# A nanobody on the face of a four-helix bundle

The starting design is a nanobody that lies across the helices of its target, a four-helix bundle protein from a Deltaproteobacteria bacterium, touching it with all three CDR loops and part of the framework.

Target sequence: MPGPNHLQAPSSRLVALRLAQDAAVRLLRALPRSVRGCGDLGDQARRAAVAVALNLAEGHAARGGNRLQHWRVAHGSCQEVKCALSLLEAVGALPEDAAQELLEAFDRVGRVTWGLLRRPGR

Starting design: QVQLQESGGGLVQAGGSLRLSCAASGTTFGINFKGWYRQAPGKEREFVATILTSGKTFYADSVKGRFTISRDNAKNTVYLQMNSLKPEDTAVYYCAVIKYRGRNIYYWGQGTQVTVSS

A model of the two together, with the target as the first chain:
């Protein structure tokens, strides 16, 4: 059995990436296939959710200014996802409980990503 | 507490233009999304347009290319420029603000009537 030194807390960068991947998969599975009256809203939400995960992955592997650029894109994409989820809820295309669960997930990703941006040299 | 005041509605012929304004007052801290919805008599309220803090915009399919949402952050005001108006655009237009505080909290204005005659 592993001892205490075998287990280490994941870095904030790894936590953000894992949260984003999970949130994106949950969103891709939960979104309706079509949205009456705003057909590209779902597609924009899907693209933004994937962009969060991809840019956190790129920033995880990168350093310096390139890392920060990817993290800024990931953070902005979180806000876009949260907007799209709110719109989907408001038009009745996504049930309130599903929307709340996804909003909480992307809000958490956004907060952790913001923390990375505030302290990038770590 | 957010207070929202719409203005700019009225009667216009098909093909015409109107510009709606929404002034927000009170506490705007934590507001994530600002936008426009509309409701025709006997119909459900529907989404029209929204603008994010980043400036990114979203539009309903029925208004794309005809309506433009914009903002003036200094005046805490959101605008909806409506061009090429059609009779089906006739509705009460509502300014809305969505704050996320663990859940969505919706604030609505009183609405402004837009009537498009054929």
């Amino acid at each position: 059995m592993p001892g205490p030194n075998h287990l280490q807390a994941p870095s904030s960068r790894l936590v953000a990436l894992r949260l984003a991947q999970d949130a994106a998969v949950r969103l891709l599975r939960a979104l309706p296939r079509s949205v009456r009256g705003c057909g590209d809203l779902g597609d924009q939400a899907r693209r933004a959710a994937v962009a969060v995960a991809l840019n956190l992955a790129e920033g995880h592997a990168a350093r310096g200014g390139n890392r920060l650029q990817h993290w800024r894109v990931a953070h902005g994409s979180c806000q876009e996802v949260k907007c799209a989820l709110s719109l989907l809820e408001a038009v009745g295309a996504l049930p309130e409980d599903a929307a709340q669960e996804l909003l909480e997930a992307f809000d958490r990703v956004g907060r952790v990503t913001w923390g990375l941006l505030r302290r990038p040299g770590r | 507490q957010v207070q929202l005041q719409e203005s700019g509605g009225g009667l216009v012929q098909a093909g015409g233009s109107l510009r709606l304004s929404c002034a927000a007052s009170g506490t705007t801290f934590g507001i994530n999304f600002k936008g426009w919805y509309r409701q025709a008599p006997g119909k459900e309220r529907e989404f029209v347009a929204t603008i994010l803090t980043s400036g990114k915009t979203f539009y309903a399919d029925s208004v794309k290319g005809r309506f433009t949402i914009s903002r003036d952050n200094a005046k805490n005001t959101v605008y909806l420029q409506m061009n090429s108006l059609k009779p089906e655009d006739t509705a009460v237009y509502y300014c809305a603000v969505i704050k996320y505080r663990g859940r969505n909290i919706y604030y609505w204005g009183q609405g402004t009537q837009v009537t498009v005659s054929s």

Every structure and binding effect described here comes from computation, not from experiment. Residues are numbered sequentially along each chain, without an antibody numbering scheme.

In the middle of the interface, the binder's Phe33, Thr50 and Leu52 cover the target helix bearing Glu80, Cys83 and Leu87. To one side, binder Phe58 meets target Gln44, and the framework reaches the target loop at Gly37 to Gly39. To the other, CDR3 extends from target Ala90 to Leu103 and Asp107. Each design is made from, and compared with, the best one so far, called the template.

## CDR3 and the tip of CDR2

What happens when Y100I puts a branched aliphatic side chain into CDR3? The design is predicted to bind worse. In the template, binder Tyr100 rests against target Leu103 and Asp107, whereas the isoleucine design cannot be placed reliably on the target. Isoleucine is hydrophobic but shorter and has no flat ring, so hydrophobicity alone is probably not enough here.

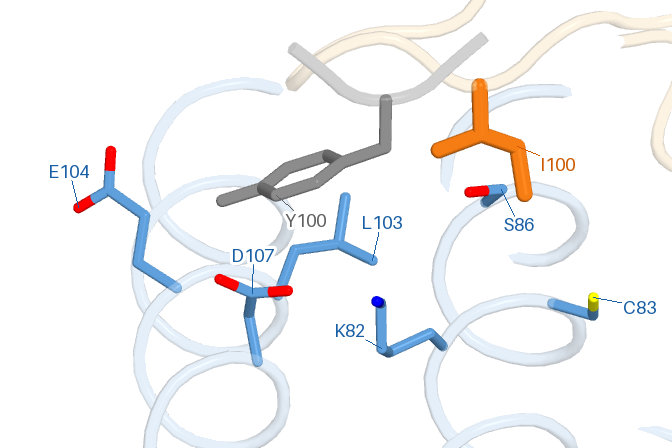
Y100I is shown near target Leu103, Glu104 and Asp107, with the old side chain gray, the new one orange and target residues blue. Dashes in these pictures mark polar contacts in a single prediction; the discussion ignores those that don't recur across predictions.

And if the same position takes a long, positive side chain, as in Y100R? Predicted affinity is again lower. Arginine could in principle pair with target Asp107, but no dependable arrangement of the complex emerges to show such a bridge. Together, the two substitutions suggest that the tyrosine ring suits the surface at target Leu103 in a way neither replacement does. Tyr100 stays.

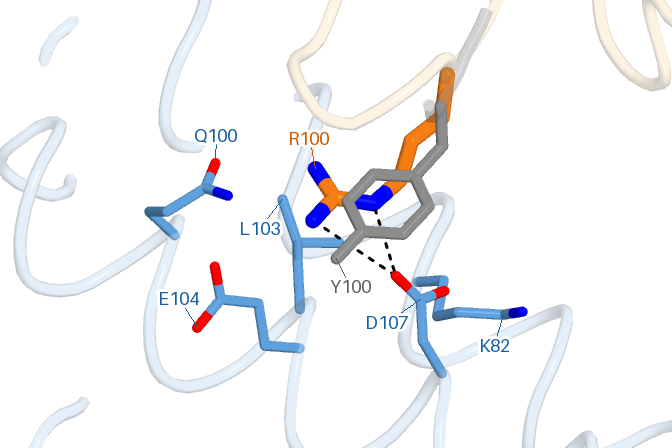
Y100R is shown with target Gln100, Leu103, Glu104 and Asp107.

What does L52F, which brings an aromatic ring into CDR2, do? It is predicted to be neutral. Binder Leu52 touches target Glu80 and Cys83, while phenylalanine keeps only the contact with Cys83. Either hydrophobic side chain seems able to cover the cysteine, and the extra bulk brings no evident gain, so the template keeps leucine.

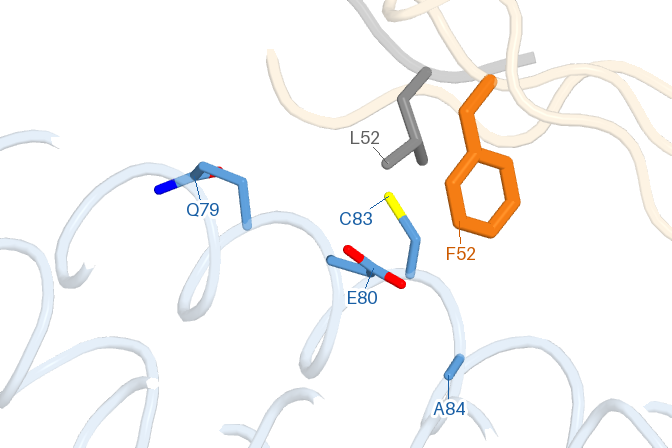
L52F appears beside target Gln79, Glu80, Cys83 and Ala84.

Back in CDR3, how does Y106M fare? This change is predicted to weaken binding. Binder Tyr106 lies against target Ala90 and forms a hydrogen bond with Glu89; with methionine, the binder's position becomes uncertain. Methionine gives up both the hydroxyl and the rigid ring, and this design alone cannot tell us which matters. The change is dropped.

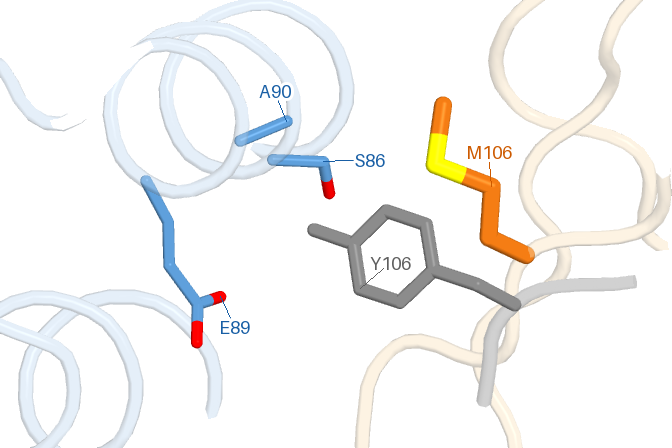
Y106M is drawn with target Ser86, Glu89 and Ala90.

## The centre of the interface and CDR1

Suppose T50R replaces a small CDR2 residue with a large, charged one: what follows? The design is expected to be a weaker binder and is set aside. Binder Thr50 sits against target Leu87, and the arginine design has no well-defined fit. A plausible reading is that this spot offers little room and no good partner for a charge that would have to shed its water.

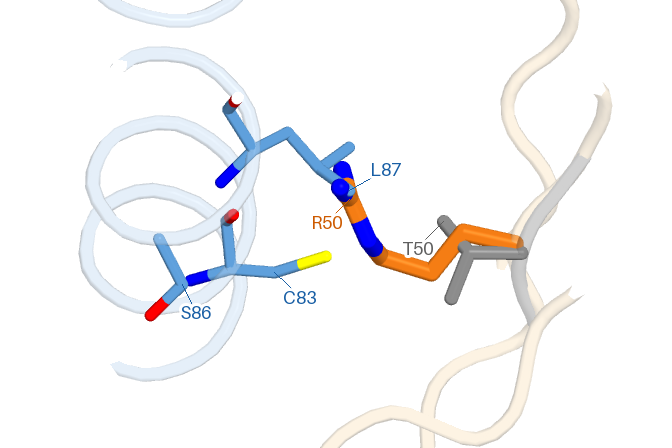
T50R is laid onto the template's pose, near target Cys83, Ser86 and Leu87.

What about F33K in CDR1? It is predicted to be deleterious. Binder Phe33 covers target Cys83, whose sulfur-containing side chain is a good partner for an aromatic face. The lysine design yields no trustworthy contacts to compare, but trading a nonpolar ring for a flexible, charged chain probably suits this patch poorly. Phe33 remains.

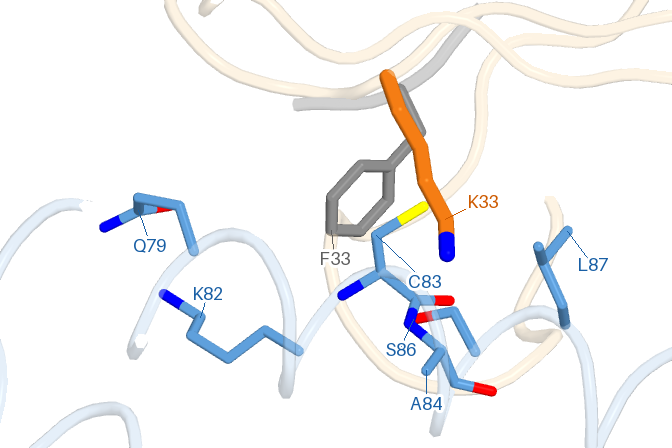
F33K is superimposed on the template's pose, with target Lys82, Cys83 and Ser86 among the residues drawn.

How much difference does I31L make, exchanging one isomer for another in CDR1? The design is predicted to bind far better. Binder Ile31 has no lasting contact with the target, but Leu31 settles against target Gln79 and Lys82. Both are polar residues with hydrocarbon stems on which a leucine can lie. Moving the branch one carbon farther from the backbone may improve that fit or let the loop sit differently. This design becomes the template.

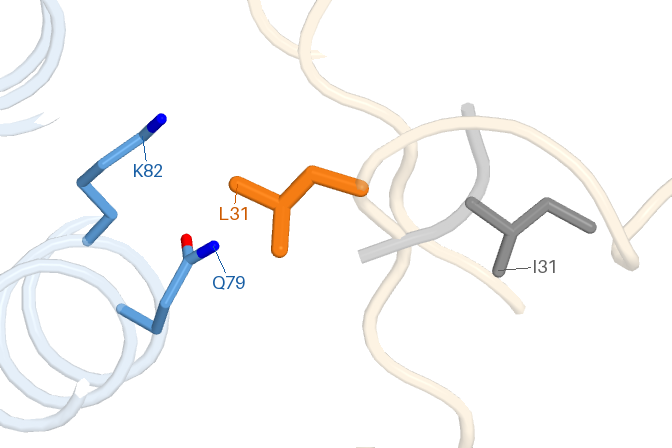
I31L is shown by target Gln79 and Lys82, with the old binder laid onto the new pose.

## The CDR3 flank

What comes of the paired CDR3 changes G102N/N104T? Predicted affinity is much lower. In the template, the backbone of binder Gly102 hydrogen-bonds to target Gln100, while binder Asn104 touches target Ser86 and hydrogen-bonds to it and to Glu89. The altered binder finds no convincing placement. Glycine may permit a turn the loop needs, or threonine may fall short of the bonds that asparagine's amide makes. We cannot separate the two changes, and neither is kept.

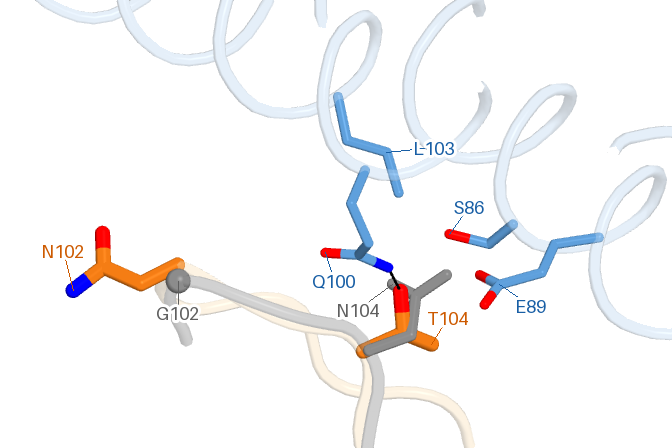
G102N/N104T is shown with target Ser86, Glu89, Gln100 and Leu103.

How does the template respond to F33H/Y100R, which alters CDR1 and CDR3 together? The pair is predicted to weaken binding greatly and is discarded. Binder Phe33 now spans target Lys82, Cys83 and Ser86, and binder Tyr100 still meets target Leu103 and Asp107. With both made more polar, the complex is too uncertain to read. The result agrees with the earlier loss from Y100R, but the template differs, so the share due to histidine is unknown.

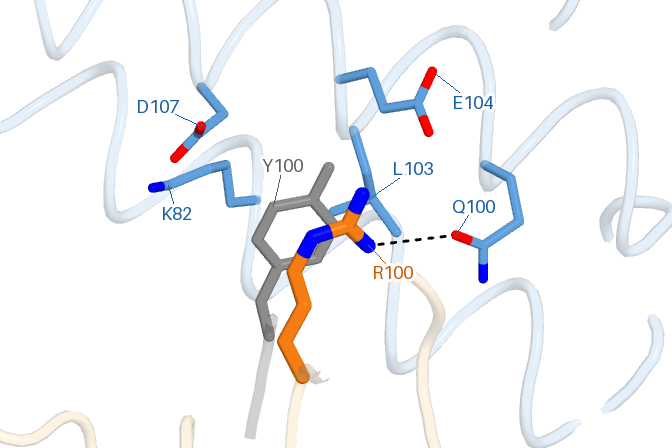
The Y100R change is drawn near target Gln100, Leu103, Glu104 and Asp107.

What if aromatic residues replace other aromatic residues, with Y59F/Y106W in CDR2 and CDR3? This pair is predicted to be beneficial, and both changes enter the template. Binder position 59 makes no stable target contact before or after. Trp106 stays against target Ala90 but lacks the tyrosine's hydrogen bonds to target Glu89 and the Ser86 backbone. Elsewhere, binder Tyr100 gains contact with target Lys82, while binder Phe33 and Asn104 lose their packing against target Ser86, and binder Thr50 leaves target Leu87.

The tyrosine's hydrogen bonds thus appear dispensable in this setting. Alongside the methionine result, that hints that a broad ring is what suits position 106, although neither change can be credited alone.

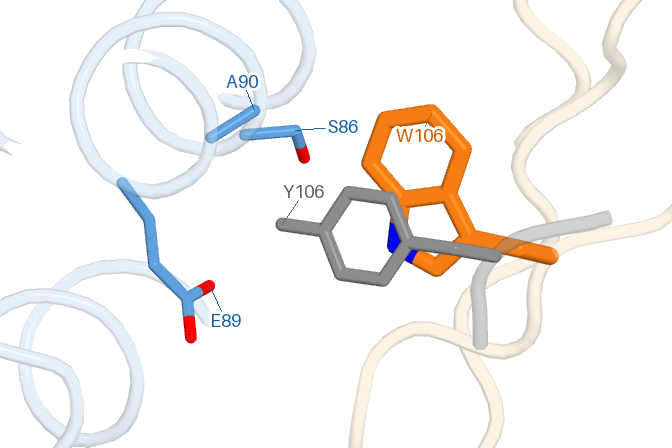
The Y106W change is seen beside target Ser86, Glu89 and Ala90.

## The CDR2 strand and the CDR1 edge

What is the effect of F58L/F59E, at neighbouring CDR2 positions? The design is expected to be a much weaker binder. Binder Phe58 bridges two target helices, touching Leu41 and Gln44 on one and Cys83, Ala84 and Leu87 on the other. Leu58 reaches only the first, at Asp40, Leu41 and Gln44, and binder Glu59 merely grazes target Cys38.

Other contacts shift too. Binder Phe33 trades target Lys82 for Leu87, and binder Asn32 picks up Lys82. Target Glu80 gains a hydrogen bond from binder Ser54 but loses its packing with binder Lys56. The broken bridge between helices is a likely cause of the decline, though the new charge may contribute. The template stands.

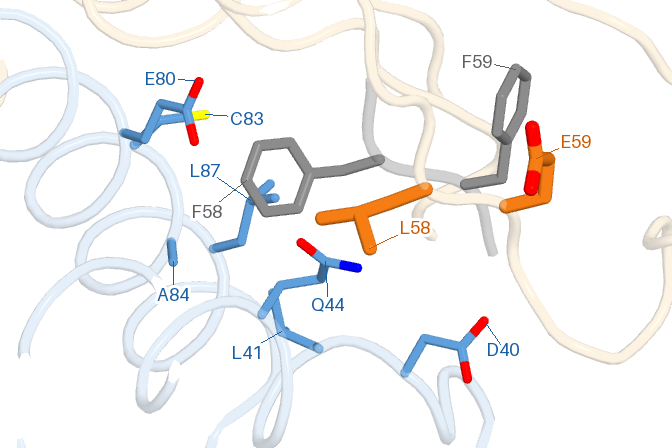
F58L/F59E is shown with target Asp40, Leu41, Gln44, Cys83, Ala84 and Leu87.

What do tyrosines in CDR1 and CDR2 bring, in L31Y/K56Y? The design is predicted to bind far worse and is not carried forward. In the current template, binder Leu31 touches target Gln79, and binder Lys56 lies along target Glu80 in a salt bridge. No reliable geometry is found for the new design. A neutral tyrosine cannot replace that charge pair, but either change could be responsible.

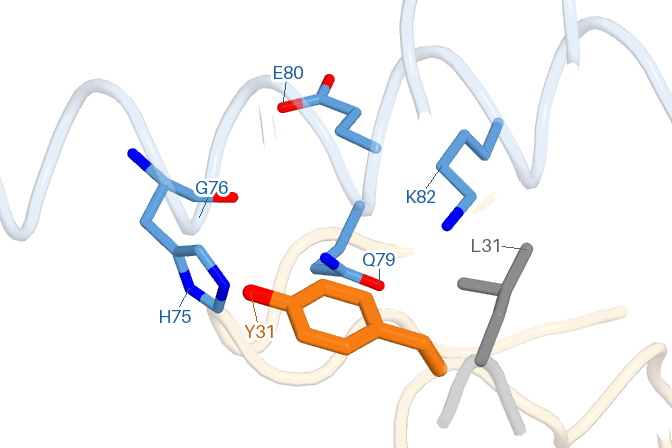
The L31Y change is laid onto the template's pose, near target Gln79, Glu80 and Lys82.

What, then, does L31Y do on its own? It is predicted to be strongly deleterious. Binder Tyr31 holds no steady contact where leucine touches target Gln79. In addition, binder Phe33 loses target Lys82 and binder Phe58 loses target Ala84, suggesting that the bulky ring disturbs how the binder seats. Because this change suffices for a large loss, the previous design says little about K56Y. Leu31 is retained.

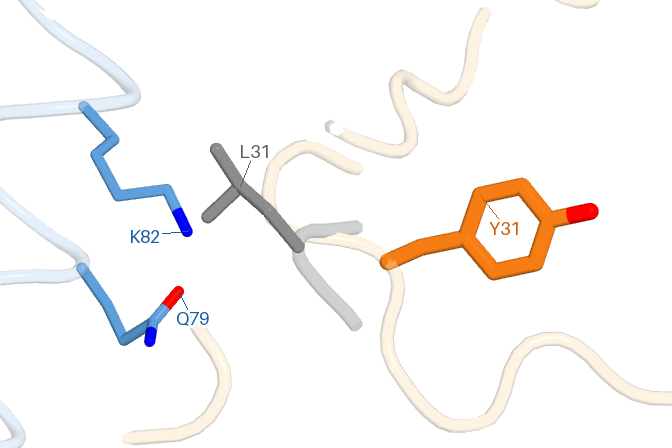
L31Y is drawn with target Gln79 and Lys82.

How does K34M, which removes a charge from CDR1, affect the design? It is predicted to strengthen binding, and Met34 joins the template. Neither side chain makes a persistent contact with the target, so the contacts do not explain the gain. An uncharged residue might support the neighbouring binder Phe33 from within the fold, but that is conjecture.

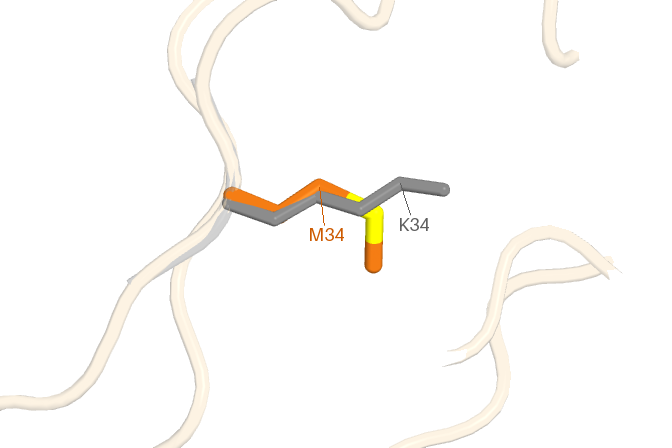
K34M is shown with no target residue close enough to be drawn.

What happens when F33Y adds a hydroxyl to that neighbouring ring? Predicted affinity is about the same. Binder Phe33 now contacts target Gln79, Lys82 and Cys83, and tyrosine preserves the contacts with Lys82 and Cys83. Set against the lysine and histidine designs, this suggests that a largely nonpolar, six-membered ring is the useful feature. The template keeps phenylalanine.

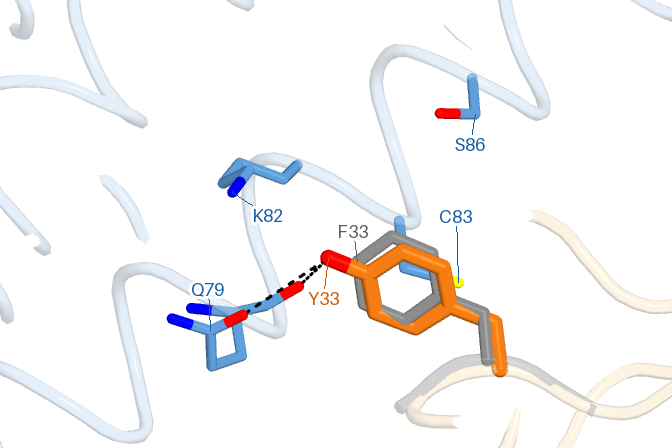
F33Y appears with target Gln79, Lys82, Cys83 and Ser86.

And what of F58R in CDR2? The design is expected to be a far weaker binder, so Phe58 stays. In this template its ring nestles among target Leu41, Gln44, Glu80, Cys83, Ala84 and Leu87, while the arginine design cannot be positioned with confidence. Although Glu80 offers an opposite charge, much of the site is nonpolar and probably accommodates arginine poorly.

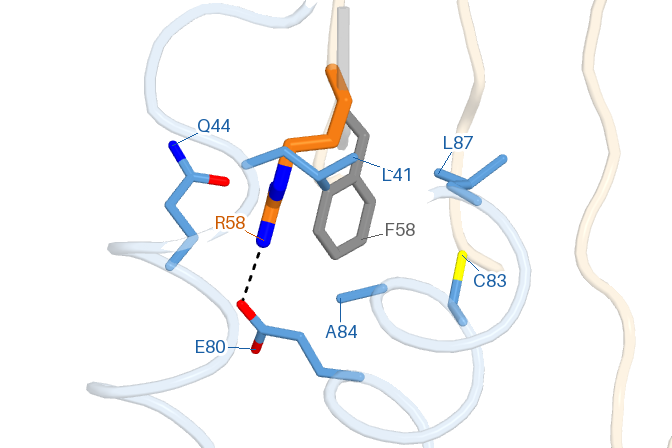
F58R is shown among target Leu41, Gln44, Glu80, Cys83, Ala84 and Leu87.

## The whole interface

The best design carries I31L/K34M/Y59F/Y106W. It is predicted to bind far better than the starting design, and its interface is modelled with confidence.

Final design: QVQLQESGGGLVQAGGSLRLSCAASGTTFGLNFMGWYRQAPGKEREFVATILTSGKTFFADSVKGRFTISRDNAKNTVYLQMNSLKPEDTAVYYCAVIKYRGRNIWYWGQGTQVTVSS

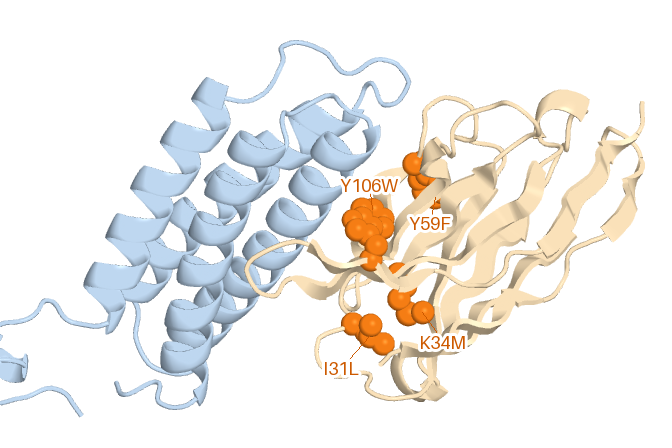
The final complex has the target in pale blue and the binder in pale orange, with the side chains of I31L/K34M/Y59F/Y106W as orange spheres.

What does this target want from a binder? The predictions favor aromatic rings along its helices: Phe58 between target Leu41 and Leu87, phenylalanine or tyrosine at position 33 over target Cys83, Tyr100 against target Leu103 and Asp107, and a ring such as Trp106 on target Ala90. Near target Cys83, binder position 50 does better with threonine than with arginine, and position 52 accepts leucine or phenylalanine.

Polar contacts surround these rings in the final model. Binder Lys56 and Lys64 pair with target Glu80 and Asp40, respectively, and binder Asp61 hydrogen-bonds to the backbone of the target loop at Gly37 to Gly39. In CDR3, Tyr100, Gly102 and Asn104 hydrogen-bond to target Glu104, Gln100 and Ser86, in that order. The predictions also favor Leu31 and Met34 in CDR1, although neither is a steady contact in the final model, so their role may be to shape the loop.

The changes to avoid, on these predictions, are positive charges at binder positions 33, 50, 58 and 100, aliphatic replacements for the interface rings, tyrosine at position 31, and the combined change G102N/N104T.